# Substitutions in a two-helix minibinder against a DUF3168 protein

The surface this binder covers on its target, a DUF3168 domain-containing protein, is built mostly from β-strands and their adjoining loops. Tyrosines and other hydrophobic side chains lie there among charged groups, notably arginines. The binder is a 66-residue miniprotein that lays two helices across this surface.

Target sequence: MYNFFIALQKFVNEQKIIPLYYEEASKKASFPYGVISDPIKTKLRYGELVYFDIFIWTTEPNTGIELEKKLQDLIKLLDGKIFSEERAVIYFEEQRPISDPEYTLIKKQMTFSIRLF

Starting binder sequence: MEEKVTEEELEFLGLMEKNDKEFIKDYKKGGKKTKEQKKIVKTLKKQLKKTKKRLKRMKKQYKKQQ

Computed backbone of the complex, before any changes:
Amino acid sequence: MYNFFIALQKFVNEQKIIPLYYEEASKKASFPYGVISDPIKTKLRYGELVYFDIFIWTTEPNTGIELEKKLQDLIKLLDGKIFSEERAVIYFEEQRPISDPEYTLIKKQMTFSIRLF
Amino acid sequence: MEEKVTEEELEFLGLMEKNDKEFIKDYKKGGKKTKEQKKIVKTLKKQLKKTKKRLKRMKKQYKKQQ
């Protein structure tokens, strides 16, 4: 599973859609960026089902044709994507806005699922 | 899609499809329907729809590579 998140981060960063960080962004991170949450794992009859979130950080208000386009590109890139060496398939599950006034920089929560084999 | 498709990818997606269908079938027949199982089945049904479409394209691409 850790190898999957390394591969995911590398793959998305190479596509230059949005920078991804695991757990915490670097101090030098430029908005917008995404932060991968800790995963939740469930065993199945064949392999495992894992949920995780990407939290989208931005200084811009929800203006955001350019940000939404990037998020749609990210979904298109990842939904159903096979990571053959990691023996994984990733799926997009849902996207939710964050409206908590204490989190003015985190605008979106994107939930993905993974099948590990 | 023009990506190269491997036999291993076809195998684990095929096994996923087979086992997910069986899990859903067993859930429908079983008397115990916990909240956890309901959530899992909902997710598997969504994934299965996407996987069936993708697997069809991958099988066609794999034959083309041969």

All structures and effects on binding described here are computed, and none is measured. Each trial makes one or more substitutions in the incumbent, the best design so far, and is compared with it.

## Trial 1: M16V, E22R, D26A and L44H

What happens when M16V, E22R and D26A in the first helix are combined with L44H in the second?

Prediction: Affinity falls steeply, and no reliable complex is modelled. In the starting design, binder Met16 rests against target Tyr91, Arg115 and Phe117, while binder Glu22 and Asp26 form salt bridges with target Arg45. Binder Leu44 is peripheral. The set shortens the methionine and removes both acids, so several causes are plausible.

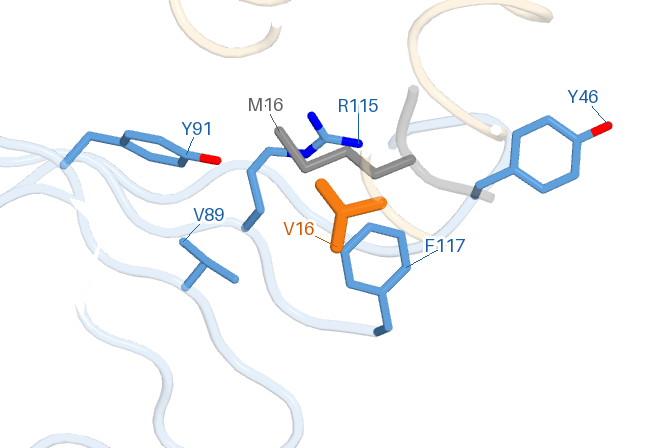
M16V near target Tyr91, Arg115 and Phe117, with the old side chain gray, the new one orange and target residues blue. These views use one predicted model apiece and draw its polar contacts as dashes; the text goes by what most predictions agree on, which may be fewer bonds.

## Trial 2: L13Y, M16I, L44Q and T51S

How does the binder respond to L13Y, M16I, L44Q and T51S together?

Prediction: It binds far worse, with no dependable pose. Before the change, binder Leu13 lies against target Ile82, Met16 meets the patch around target Phe117, and binder Thr51 hydrogen-bonds to target Tyr91. A bulky ring at 13 or a branched chain at 16 might fit poorly, but neither is tested alone.

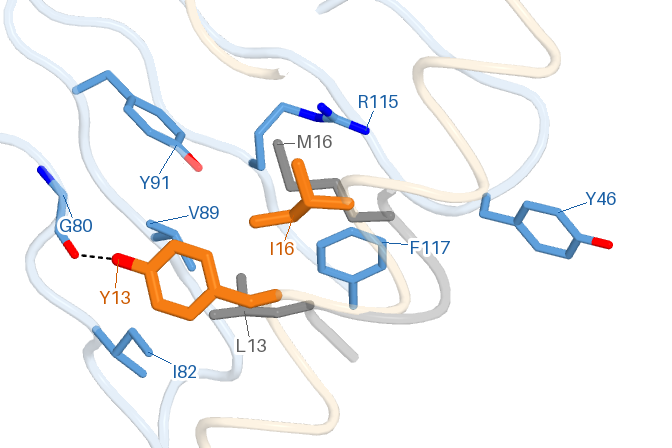
M16I and L13Y with target Ile82, Val89, Tyr91 and Phe117.

## Trial 3: F23D

What does F23D do at a first-helix position with no consistent target contact?

Prediction: It is strongly deleterious. Binder Asp23 gains a salt bridge with target Arg115 and hydrogen bonds to the backbone of target Arg45 and Tyr46. However, the pose shifts, and the binder's polar links to target Arg87 and Ser84 disappear. The phenylalanine may help hold the binder's helices together, a job that a small charged group would do badly.

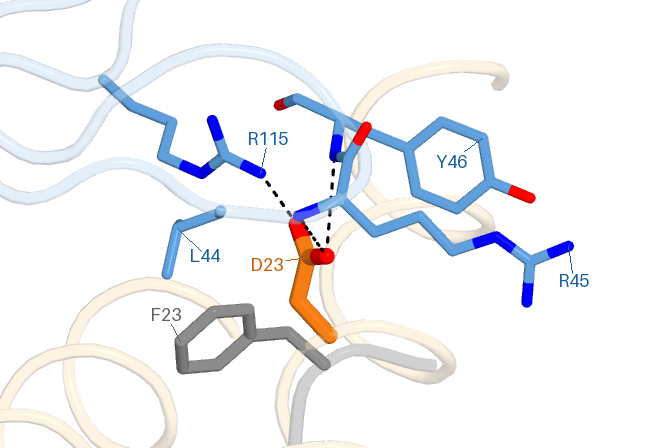
F23D with target Leu44, Arg45, Tyr46 and Arg115, the old binder laid onto the new pose.

## Trial 4: E36N, Q47N and K50R

What follows from E36N, Q47N and K50R, all in the second helix?

Prediction: Affinity is much lower. Binder Gln47 hydrogen-bonds to target Ser113 and Arg115, whereas the shorter Asn47 only rests on target Tyr91. Binder Arg50 keeps the lysine's salt bridge to target Asp79, and position 36 is marginal throughout. Lost reach at 47 is a plausible but unisolated cause.

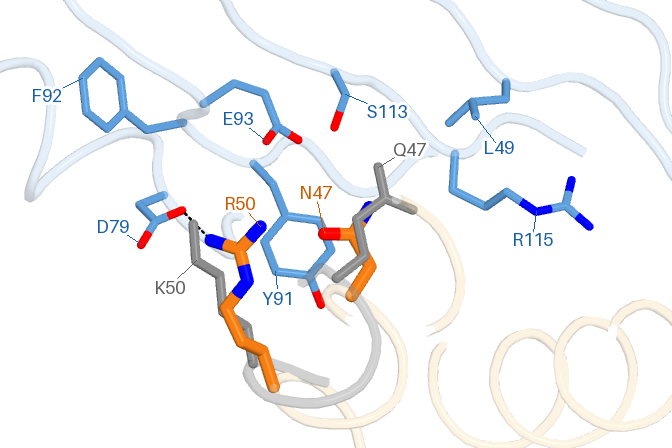
Q47N and K50R with target Asp79, Tyr91, Ser113 and Arg115.

## Trial 5: D26E

Does it matter if D26E lengthens an acidic side chain in the first helix?

Prediction: The substitution is neutral. Binder Glu26 pairs with target Arg45 just as the aspartate does, suggesting that this flexible loop arginine accommodates either length. The starting design remains the incumbent.

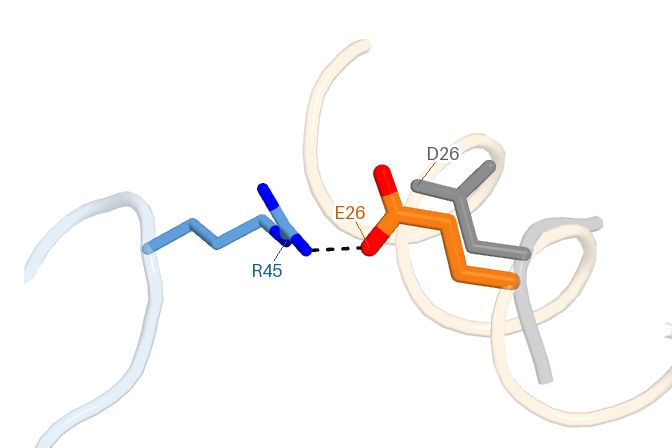
D26E beside target Arg45.

## Trial 6: I40K

What is the effect of I40K in the second helix?

Prediction: The design binds much worse. Binder Ile40 only grazes target Thr42 and Leu44, and lysine presses on both. Meanwhile binder Lys39 and Thr43 lose their packing on target Tyr51, and binder Met16 leaves target Tyr91. A long charged chain here appears to unsettle the neighbouring contacts.

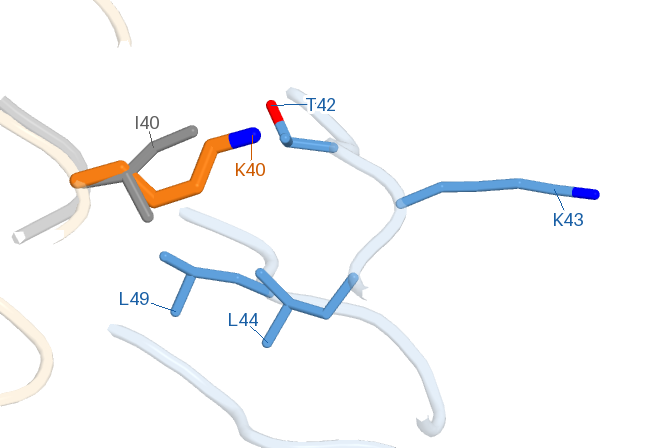
I40K with target Thr42, Lys43, Leu44 and Leu49.

## Trial 7: K39R

How does K39R, one basic residue for another, affect the second helix's contacts?

Prediction: It is tolerated, with essentially no change. Both binder side chains lie against target Tyr51, probably because each offers the ring a long aliphatic stem. Lys39 stays.

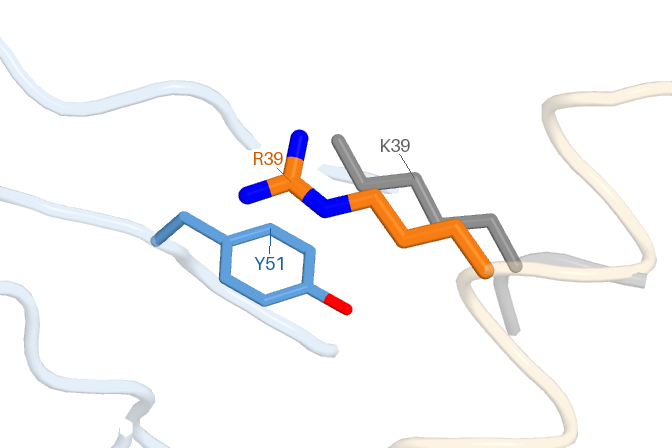
K39R beside target Tyr51.

## Trial 8: M16V

What does M16V do on its own?

Prediction: It is severely damaging, leaving no credible bound pose. This substitution is thus enough to produce a collapse like that in trial 1. Valine is short, β-branched and less suited to a helix, and probably cannot span target Tyr91, Arg115 and Phe117 as methionine does.

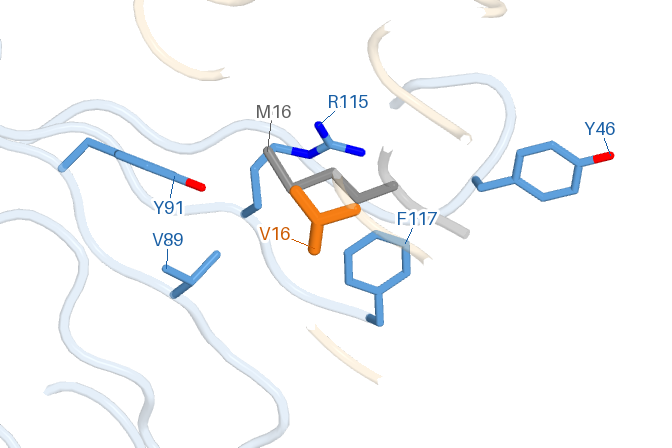
M16V with target Val89, Tyr91, Arg115 and Phe117.

## Trial 9: E17I

What comes of E17I, which trades an acid for a hydrophobic residue in the first helix?

Prediction: Affinity rises, and this design becomes the incumbent. Neither Glu17 nor Ile17 of the binder makes lasting contact with the target, so the contacts do not explain the gain. An effect within the binder itself is possible.

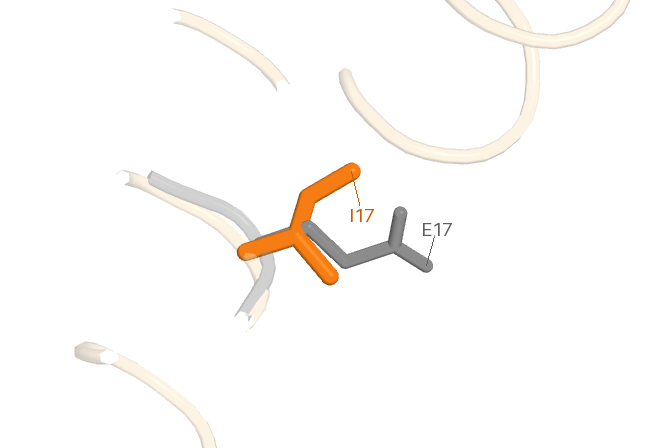
E17I, with no target residue close enough to be drawn.

## Trial 10: N19E

With Ile17 in place, how does N19E fare?

Prediction: Affinity drops sharply. Binder position 19 lies against target Tyr46 before and after, but the glutamate gains no salt bridge. Binder Leu15 loses its contact with that tyrosine, and binder Glu3 its salt bridge with target Lys81. An unpaired charge beside the ring may be disturbing the helix's placement.

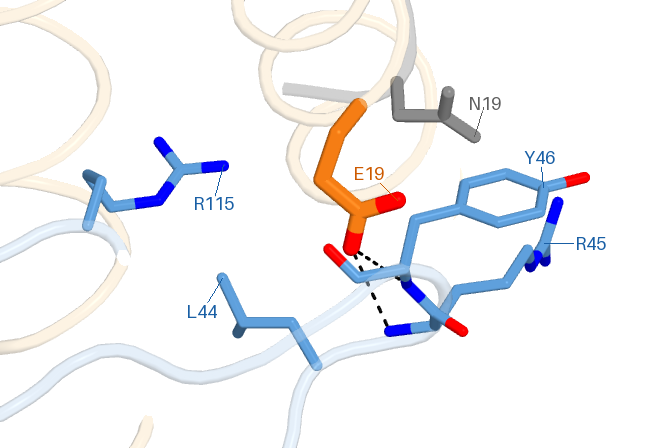
N19E with target Arg45, Tyr46 and Arg115.

## Trial 11: N19Y, D20N and T51A

What results from combining N19Y, D20N and T51A?

Prediction: The set is advantageous, and all three substitutions are carried forward. Binder Tyr19 keeps the contact with target Tyr46 and extends to Phe117. Binder Asn20 replaces a salt bridge to target Arg115 with a hydrogen bond, while Ala51 gives up the hydrogen bond to target Tyr91. Added aromatic packing may outweigh those losses, though the credit belongs to the group.

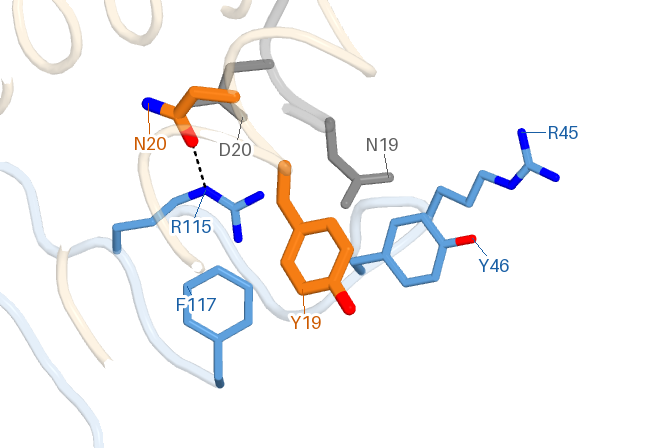
N19Y and D20N with target Tyr46, Arg115 and Phe117.

## Trial 12: E9K, M16I, I40A and Q47N

How do E9K, M16I, I40A and Q47N compare with the new incumbent?

Prediction: Together they bind worse. Binder Ile16 retains target Val89 and Phe117 but misses Tyr91 and Arg115, and Ala40 largely withdraws from target Leu49. Binder Lys9 still meets target Ile82, while Asn47 hydrogen-bonds to target Ser113 and Glu93. Thinner packing at 16 and 40 is a reasonable explanation.

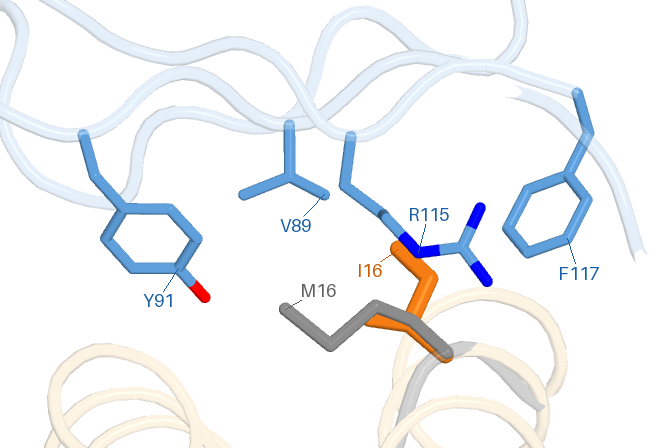
M16I with target Val89, Tyr91, Arg115 and Phe117.

## Trial 13: L13M, N20H and K39R

What is the joint effect of L13M, N20H and K39R?

Prediction: They are heavily deleterious. Binder Met13 keeps the contact with target Ile82, but His20 leans on target Arg115 without asparagine's hydrogen bond, and binder Leu44 loses target Leu49. Position 39 only skims target Tyr51 either way. Since K39R is neutral alone in trial 7, suspicion falls on the other two.

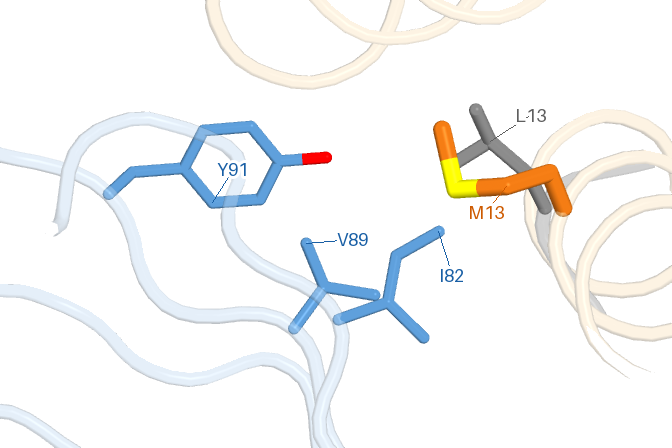
L13M with target Ile82, Val89 and Tyr91.

## Trial 14: A51V

What happens when A51V enlarges a small side chain in the second helix?

Prediction: Affinity is lower. Both binder residues just brush target Tyr91, so the contacts offer no explanation. Alanine's stronger preference for helices may matter.

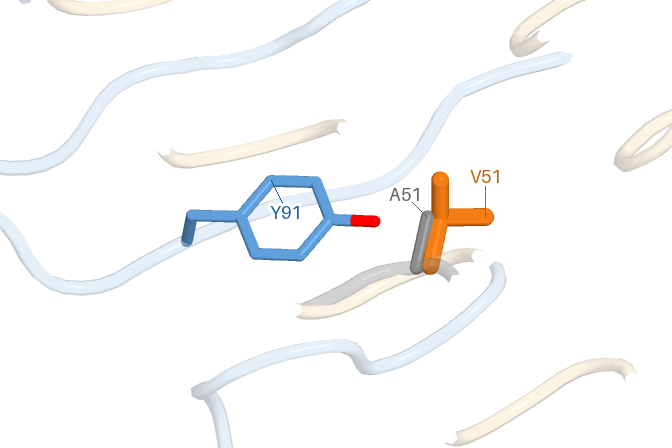
A51V beside target Tyr91.

## Trial 15: Y19V, K39Y, I40M and Q47F

How does the interface respond to Y19V, K39Y, I40M and Q47F?

Prediction: The combination is very damaging, and no trustworthy pose emerges. It removes the binder ring that meets target Tyr46 and Phe117, alters the residues near target Tyr51 and Leu49, and replaces the glutamine bonded to target Ser113. Phenylalanine cannot make that hydrogen bond, but the blame cannot be apportioned.

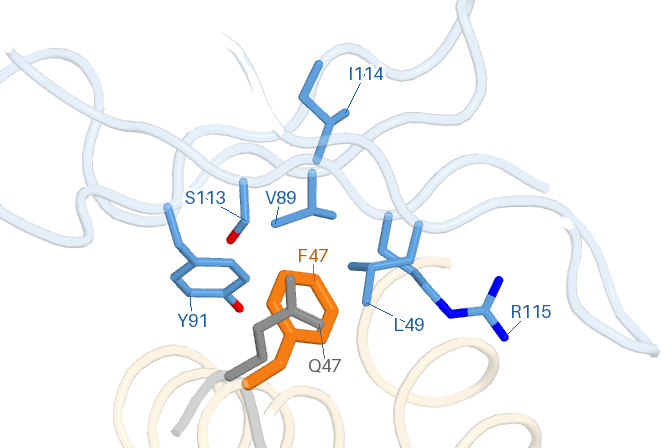
Q47F with target Leu49, Tyr91, Ser113 and Arg115.

## Trial 16: F12L, M16E, F23Y and K46R

What do F12L, M16E, F23Y and K46R do together?

Prediction: They are beneficial, and all four enter the incumbent. Binder Glu16 preserves methionine's contacts with target Val89, Tyr91, Arg115 and Phe117 and adds a hydrogen bond to Tyr91. Its unbranched stem presumably supplies the reach that valine and isoleucine lack.

Binder Arg46 forms a salt bridge with target Glu93, which the lysine scarcely approaches, and Tyr23 keeps a ring against target Leu44. Binder Leu12 covers less than phenylalanine, retaining target Arg87 and Val89, while Leu13 now reaches Val89 too. The new polar links may help, but no substitution is isolated.

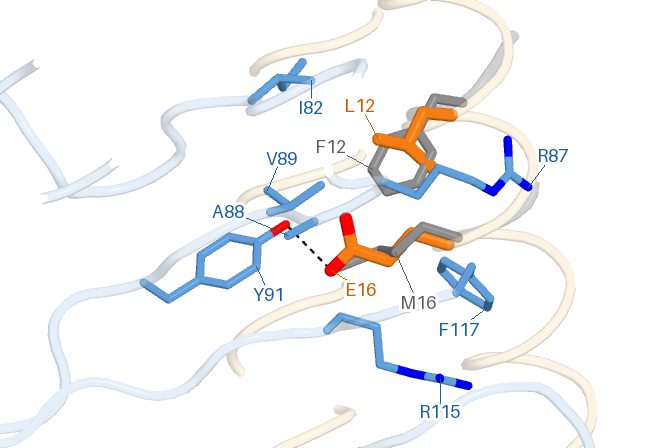
F12L and M16E with target Arg87, Val89, Tyr91, Arg115 and Phe117.

## Trial 17: E9Q

What changes when E9Q removes a charge early in the first helix?

Prediction: Affinity is about the same. Binder Gln9 rests on target Ile82 as the glutamate does, suggesting that this contact relies on the stem more than the charge. Glu9 is retained.

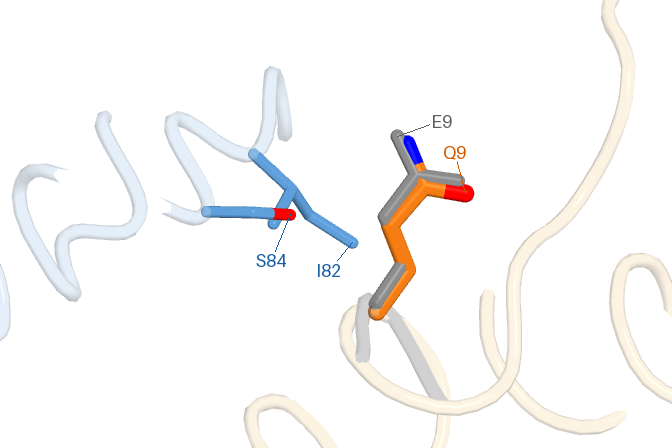
E9Q with target Ile82 and Ser84.

## Trial 18: E3M, E9M, Y19G and D26S

What is the outcome of E3M, E9M, Y19G and D26S?

Prediction: The set is tolerated without gain and is not adopted. Binder Met3 loses the salt bridge to target Lys81, Met9 stays on target Ile82, and Ser26 drops a faint contact with target Arg45. Gly19 surrenders the packing on target Tyr46 and Phe117, but binder Lys18 now meets Tyr46 and binder Glu22 pairs with Arg45. These neighbours may compensate, so a ring at 19 appears dispensable in this setting.

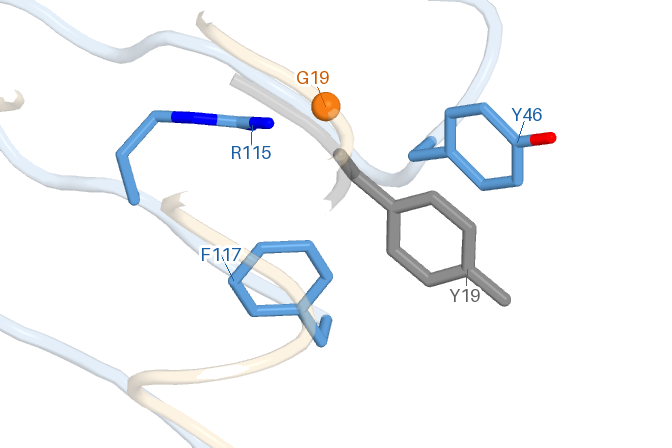
Y19G with target Tyr46, Arg115 and Phe117.

## The final design

The best design is that of trial 16, carrying F12L, M16E, E17I, N19Y, D20N, F23Y, K46R and T51A. It is predicted to bind far better than the start, with a confidently modelled interface.

Final binder sequence: MEEKVTEEELELLGLEIKYNKEYIKDYKKGGKKTKEQKKIVKTLKRQLKKAKKRLKRMKKQYKKQQ

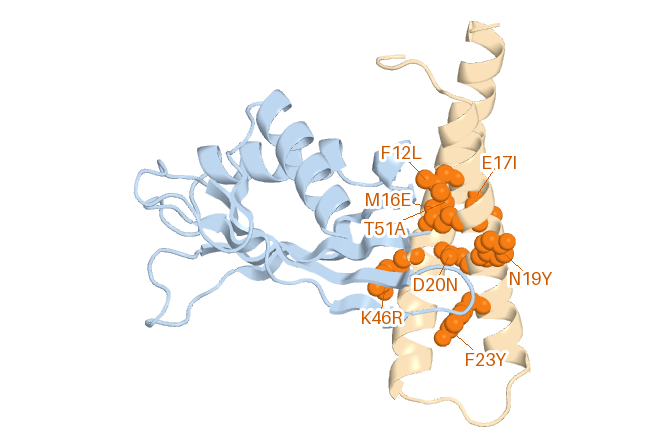
The final complex, with the target pale blue, the binder pale orange and side chains that differ from the start as orange spheres.

## What the target wants from a binder

In the first helix, the predictions favor a long, unbranched side chain at binder position 16, spanning target Val89, Tyr91, Arg115 and Phe117. Methionine serves, and glutamate adds a hydrogen bond. Leucines at 12 and 13 cover target Val89 and Ile82, Asn20 bonds to target Arg115, and a ring at 23 meets target Leu44. Tyrosine suits position 19 without being essential, and Ile17 helps without a steady contact. Positions 9 and 26 accept conservative changes, as does 39 in the second helix.

That second helix is favored with hydrophobic residues at 40 and 44 against target Leu44 and Leu49, Thr43 bonded to target Tyr51, and Gln47 reaching target Ser113. Basic residues at 46 and 50 pair with target Glu93 and Asp79. Binder Arg54 and Met58, never varied, meet the target's backbone at Gly80 and its Ile82 side chain, respectively.

The predictions argue against valine at 16 or 51, glutamate at 19, aspartate at 23 and lysine at 40, each tested alone. Isoleucine at 16 and replacements for Gln47 are also suspect, though tried only in combinations. New contacts are favored when the rest of the interface holds, since F23D and I40K both gain local contacts yet are predicted to bind much worse.